Talking through a designed minibinder for a cupin domain protein, one mutant at a time

The target is a cupin domain-containing protein from Betaproteobacteria; the sequence shown may be one domain of it.

Target sequence: MDDYQAAFESRYAEGRPSFFAVTGPLPLTGRTDTVLAATPAMTVILKGYAESGENTLHAHTDEDHVFVVLQGEANFHGPHGELKTIGPLHGVMMPRGTFYRFRASPGQPLVMLRIGAAAVEGGNMFARIGIDGREMAGNSKENQHEEPVLSGEFFGPR

Starting binder sequence: DFDDRLESLSPEDRARFLSLMSSVDELLGDSDISVSLSENEARFRRGNVTLIAVVDGDQLFLVVSRSDD

Every structure and every binding effect described here is computed, not measured, and any of them could be wrong.

1. The first mutant carries a single change, Leu62→Val, in the binder's last strand. In the parent sequence, Leu62 packs against the target's Ala7 and pairs backbone to backbone with the target's Val35. Relative to the parent sequence, Leu62→Val is predicted to bind better, so valine is carried forward. The new side chain no longer packs on Ala7, but the strand pairing with Val35 stays. Nearby, binder Asp69 gains a backbone hydrogen bond to the target's Arg31. Valine is smaller and well suited to a strand, which may be what helps, though the contacts do not settle it.

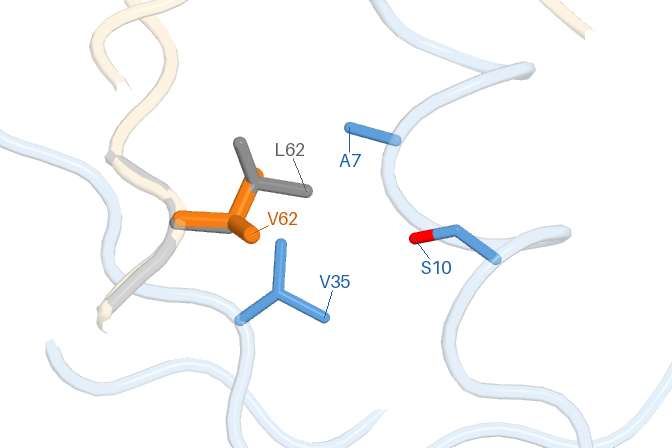
Leu62→Val beside target residues Ala7, Ser10 and Val35, with the old side chain in gray, the new one in orange and the target's residues in blue. Each close-up shows one of several predicted models, with close polar atoms joined by dashes; the text goes by what most predictions agree on, which may be fewer bonds.

2. The next mutant combines three changes: Arg16→Asp, Val62→Glu and Asp68→Leu. Arg16, on helix 2, sits against the target's Arg11, like charge facing like. Val62 holds the strand pairing with Val35. Asp68, near the chain's end, makes a salt bridge with the target's Arg128 and packs on Ala137 and Gly138. Checked in silico, the trio looks like a binder downgrade, and the parent sequence stands. Glu62 does find a salt bridge with Arg11, while Asp16 makes only slight contact there. Leu68 turns to Tyr4 and gives up the charge pairing with Arg128. That lost pairing may be part of the cost, but the three changes cannot be separated.

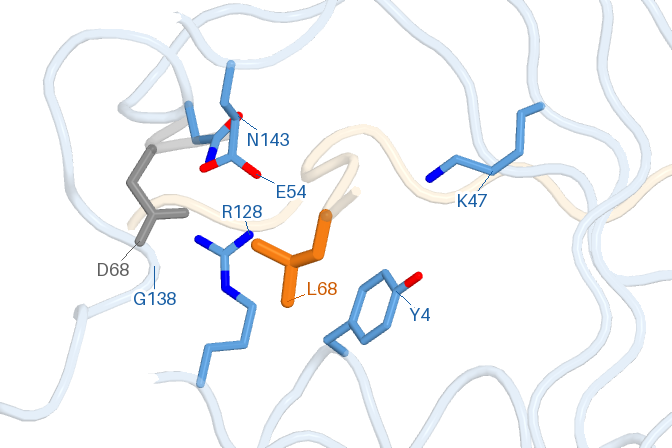
Asp68→Leu, with the old binder laid onto the new pose, near target residues Tyr4, Lys47, Glu54, Arg128, Gly138 and Asn143.

3. Three changes again: Glu41→His, Phe61→Tyr and Asp69→Asn. Glu41 only grazes the target's Leu150. Phe61 packs into a patch made of Thr23, Gly24, Pro25 and Phe154. Asp69 bridges to Arg128, but also lies near the acidic Asp33 and Glu54. With these changes, the binder is predicted to hold the target just as firmly, and none of them is kept. His41 has no steady contact, Tyr61 keeps the whole patch and adds Thr34, and Asn69 pairs its backbone with Asn55. Tyrosine is aromatic like phenylalanine, which probably explains why the patch survives.

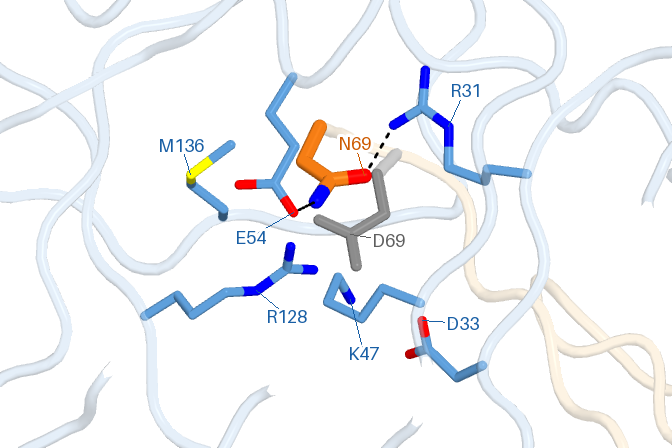
Asp69→Asn near target residues Arg31, Asp33, Lys47, Glu54, Arg128 and Met136.

4. Now one change, Leu51→Ala, in strand 3. Leu51 makes only light contact with the target's Asp3 and Ala7. After Leu51→Ala, the binder is expected to show a loss in affinity relative to the parent sequence, so leucine stays. Ala51 reaches nothing steadily, and the effect spreads: binder Leu20 loses its packing on Ala7, and Leu27 loses Asp2 and Asp3. The likely reason is size, since alanine leaves less greasy bulk where the binder meets the target's first helix.

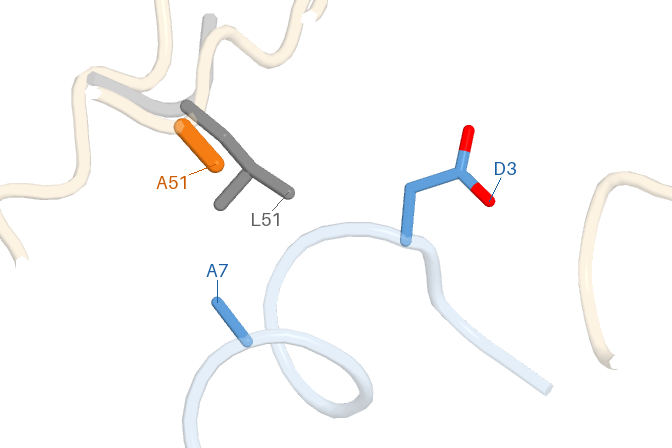
Leu51→Ala near target residues Asp3 and Ala7.

5. This mutant has Asp69→Gln alone. As before, Asp69 has its salt bridge with Arg128, its backbone hydrogen bond to Arg31, and two acidic neighbors in Asp33 and Glu54. Relative to the parent sequence, Asp69→Gln probably binds about the same, and it is not adopted. Gln69 makes no steady contact at all. An uncharged side chain gives up the attraction to Arg128 but also the repulsion from the two acids, so the two effects may roughly cancel.

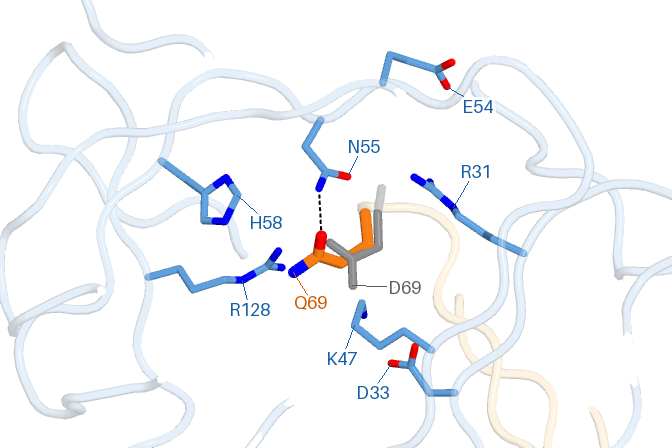
Asp69→Gln near target residues Arg31, Asp33, Lys47, Glu54, Asn55, His58 and Arg128.

6. Three changes: Asn48→Tyr, Thr50→Glu and Arg66→Ile. Asn48 packs on the target's Gly138. Thr50 hydrogen-bonds to His145 and packs on Glu147. Arg66 lies along Tyr4, with Arg128 close by. Checked in silico, the set looks like a severe binder downgrade, and the parent sequence stands. Tyr48 moves its packing to Asn139, Ile66 keeps Tyr4, and Glu50 now sits beside the target's Glu147. Acid against acid is the clearest liability, though the combination does not prove it is the main one.

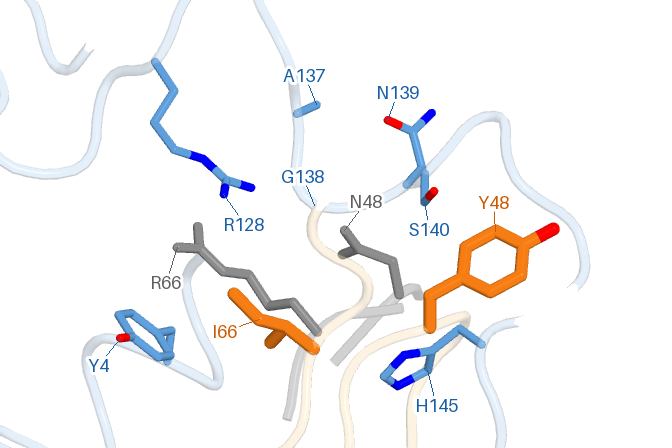
Asn48→Tyr and Arg66→Ile near target residues Tyr4, Arg128, Ala137, Gly138, Asn139, Ser140 and His145.

7. Here are three changes along strand 3: Val49→Ser, Ile52→Phe and Asp56→Glu. Val49 packs on the target's Asp3 and Tyr4, Ile52 on Pro148, and Asp56 packs on Phe154 while making a salt bridge with Arg158. With this mutant, the binder is predicted to hold the target far less firmly, and nothing is kept. Ser49 swaps its packing for hydrogen bonds to Asp3 and Asn139. Phe52 still meets Pro148, but Glu56 touches Arg158 without the salt bridge, and binder Arg46 loses its own bridge to Asp3. Weakened charge pairing is a plausible cause, with no single change to blame.

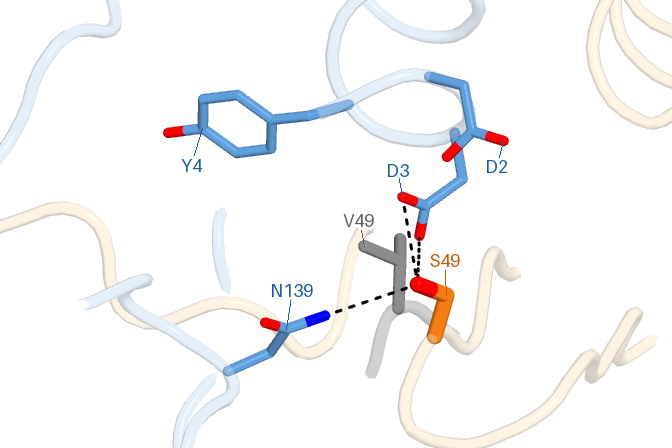
Val49→Ser near target residues Asp2, Asp3, Tyr4 and Asn139.

8. Back to helix 2 for Arg16→Glu on its own. Arg16 packs on the target's Arg11 despite the matching charge. After Arg16→Glu, the binder is expected to show parity in affinity with the parent sequence, which keeps its arginine. Glu16 does form a salt bridge with Arg11. Opposite charges should attract, yet the prediction shows no net benefit, and the contacts do not say why.

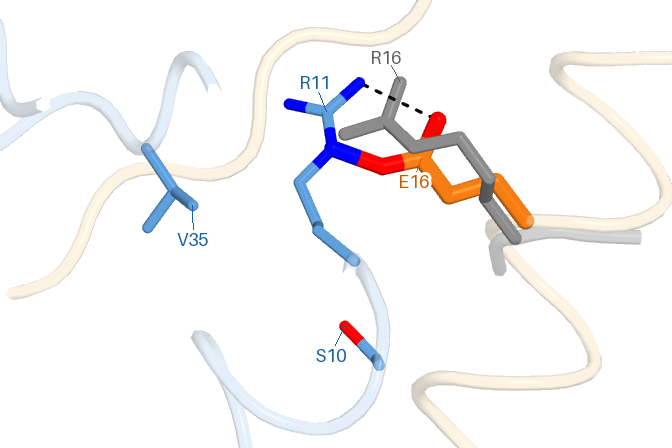
Arg16→Glu near target residues Ser10, Arg11 and Val35.

9. Three changes: Arg16→Asp, Ser19→Arg and Asp69→Gln. Arg16 faces Arg11 as before, Ser19 just brushes the target's Ser10, and Asp69 has its mixed surroundings of Arg128 and two acids. Relative to the parent sequence, this mutant is predicted to bind better, and all three changes are carried forward. Asp16 and binder Asp13 both make salt bridges with Arg11, and Arg19's side chain hydrogen-bonds to the backbone of Ser10. Gln69 again touches nothing steadily. The longer, polar Arg19 may matter most, since Gln69 alone and an acid at 16 alone each looked neutral, but Ser19→Arg is never tested by itself.

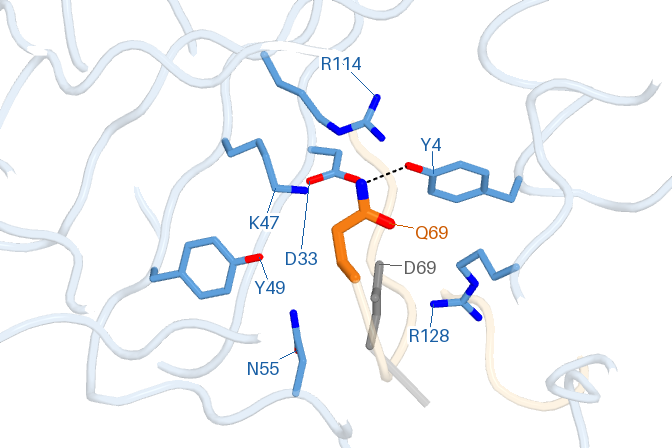
Asp69→Gln near target residues Tyr4, Asp33, Lys47, Tyr49, Asn55, Arg114 and Arg128.

10. The change is Ala15→Arg, one position before the new Asp16. Ala15 has no steady contact with the target. Checked in silico, Ala15→Arg looks like a wash, so alanine stays. Arg15 comes near the target's Arg16, like charge to like, while binder Arg19 picks up a hydrogen bond to the backbone of Tyr12. A little repulsion may offset that gain.

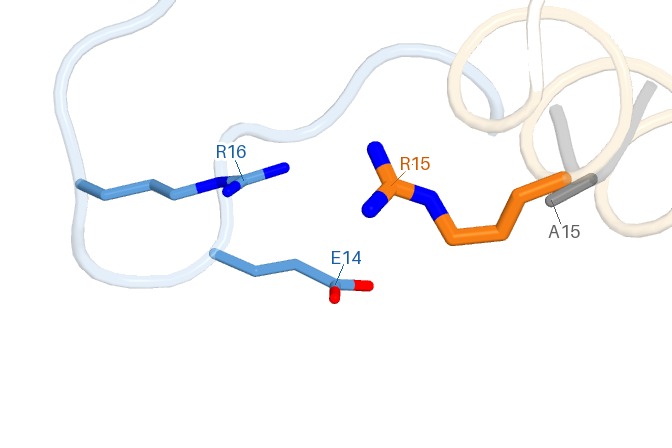
Ala15→Arg near target residues Glu14 and Arg16.

11. Next comes Asp30→Glu, in a loop. Asp30 makes no steady contact with the target. With Asp30→Glu, the binder is predicted to hold the target just as firmly, and the change is not adopted. Glu30 has no steady contact either. The charge is the same and the interface is out of reach, which probably explains why little moves.

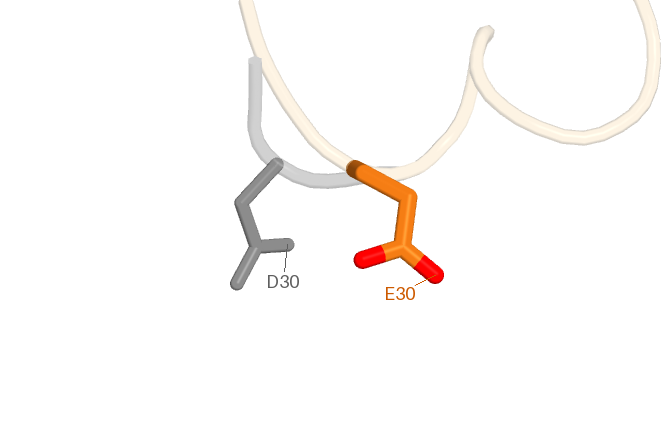
Asp30→Glu, with no target residue close enough to be drawn.

12. Three hydrophobic positions change together: Leu20→Tyr, Leu51→Met and Val64→Leu. Leu20 packs on the target's Ser10, Leu51 on Asp3, and Val64 on Tyr4 and Asp33, with strand pairing to Asp33. After these changes, the binder is expected to show a loss in affinity relative to the parent sequence, which stands. Tyr20 and Leu64 both reach more of the target, including Ala7, but Met51 barely meets Asp3, and binder Val49 loses Tyr4. Bulkier side chains may be disturbing a snug fit, though the mutant does not show which one.

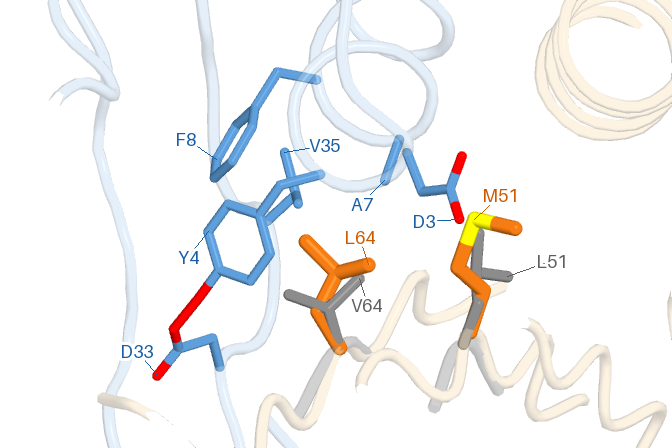
Val64→Leu and Leu51→Met near target residues Asp3, Tyr4, Ala7, Phe8, Asp33 and Val35.

13. One change, Val54→Leu, in strand 3. Val54 packs on the target's Pro25. Relative to the parent sequence, Val54→Leu probably binds about the same, and valine stays. Leu54 keeps Pro25 and adds Phe154, while binder Thr50 and Ile52 lose some packing elsewhere. Both side chains are greasy, which fits this patch, and the extra reach seems to buy nothing overall.

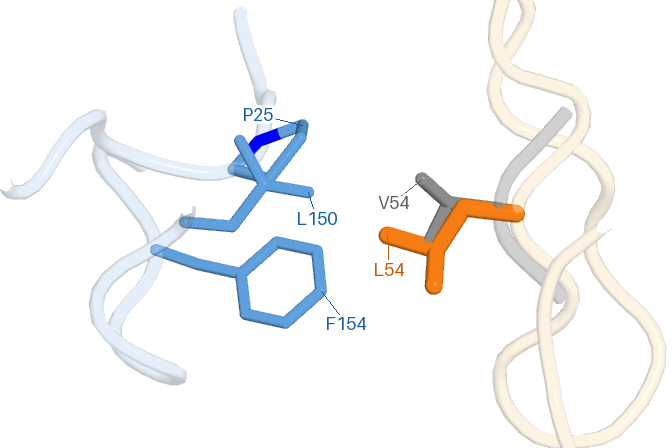
Val54→Leu near target residues Pro25, Leu150 and Phe154.

14. Three changes near the chain's end: Ser65→Glu, Arg66→Leu and Gln69→Asp. Ser65's side chain hydrogen-bonds to the backbone of the target's Arg31, and the residue packs on Pro148. Arg66 packs on Tyr4 and Arg128, and Gln69 is free of steady contact. Checked in silico, the trio looks like a binder downgrade, and none of it is kept. Glu65 leaves Arg31's backbone for His145 and now packs on Glu147, an acid beside an acid. Leu66 keeps Tyr4, and Asp69 makes only fleeting contacts. The acidic clash at 65 may contribute, but the changes are not separated.

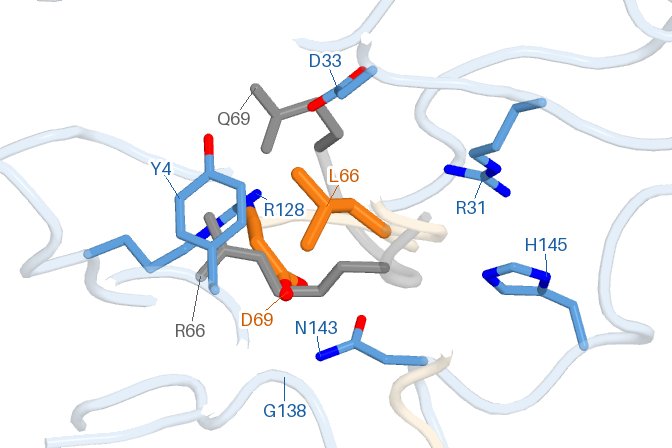
Gln69→Asp and Arg66→Leu near target residues Tyr4, Arg31, Asp33, Arg128, Gly138, Asn143 and His145.

15. Phe61→His returns to the aromatic patch. Phe61 packs on the target's Thr23, Gly24, Pro25, Thr34 and Phe154. With Phe61→His, the binder is predicted to hold the target just as firmly, and phenylalanine stays. His61 keeps Thr23, Pro25 and Phe154 but loses Gly24 and Thr34. Histidine is still a flat aromatic ring, which may be enough here.

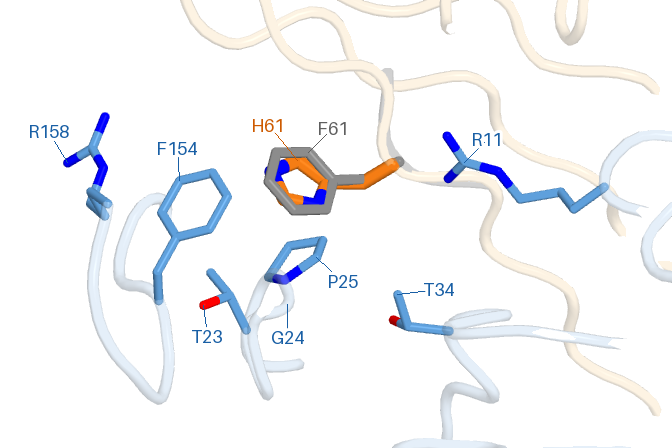
Phe61→His near target residues Arg11, Thr23, Gly24, Pro25, Thr34, Phe154 and Arg158.

16. This mutant has Asp3→Glu, in the binder's first helix. The binder's Asp3 has no steady contact with the target. After Asp3→Glu, the binder is expected to show parity in affinity with the parent sequence, and aspartate stays. Glu3 touches nothing either. The same charge, away from the interface, gives little reason for a change.

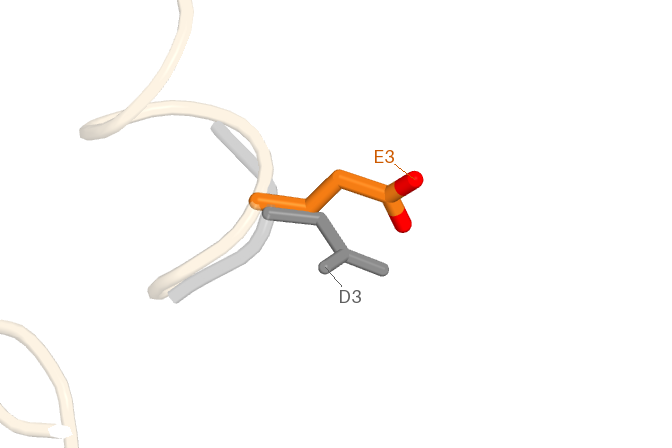
Asp3→Glu in the binder, with no target residue close enough to be drawn.

The overall best is therefore the ninth mutant, which is predicted to bind better than the starting design. It carries Leu62→Val, Arg16→Asp, Ser19→Arg and Asp69→Gln.

Final binder sequence: DFDDRLESLSPEDRADFLRLMSSVDELLGDSDISVSLSENEARFRRGNVTLIAVVDGDQLFVVVSRSDQ

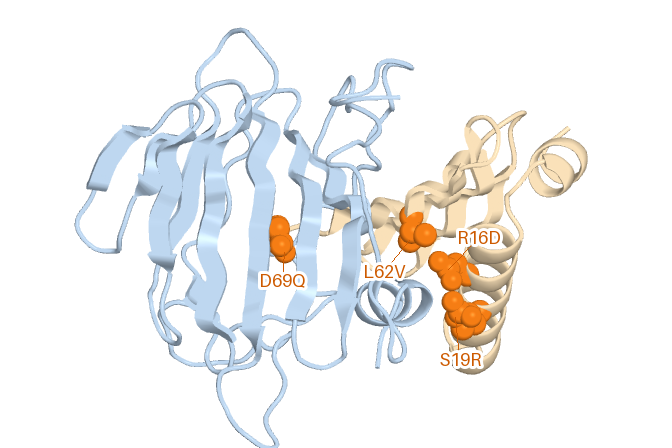
The whole final complex, with the target in pale blue, the binder in pale orange and the side chains that differ from the start as orange spheres.

So what does this target want from a binder? The predictions favor a greasy strand face with well-placed charges around it. At 62, they favor a small hydrophobic valine over leucine. At 51, leucine is worth keeping: alanine alone is predicted to cost affinity, and methionine appears in a weaker trio. Position 61 wants an aromatic ring, and phenylalanine, tyrosine and histidine all seem to serve. Position 54 takes valine or leucine against Pro25.

Around that face, charge should match the target. Arg43 and Arg45 pair with the target's Glu147, Arg46 with Asp3, and Asp56 with Arg158. An acid at 16 can pair with Arg11, though glutamate alone shows no predicted benefit there; aspartate is part of a predicted gain only in company with Arg19 and Gln69, so Arg19's contact with Ser10 is promising rather than proven. Position 69 is tolerant, with a neutral side chain doing about as well as an acid.

The things to avoid are mostly learned from combinations, so they stay provisional. Glutamate at 50 or 65 comes up against Glu147, and both appear in mutants predicted to be weaker. Replacing Arg66 with a greasy residue, or altering 49, 52 and 56 together, also goes with predicted losses. Positions 3, 15 and 30 offer little leverage in the changes tried.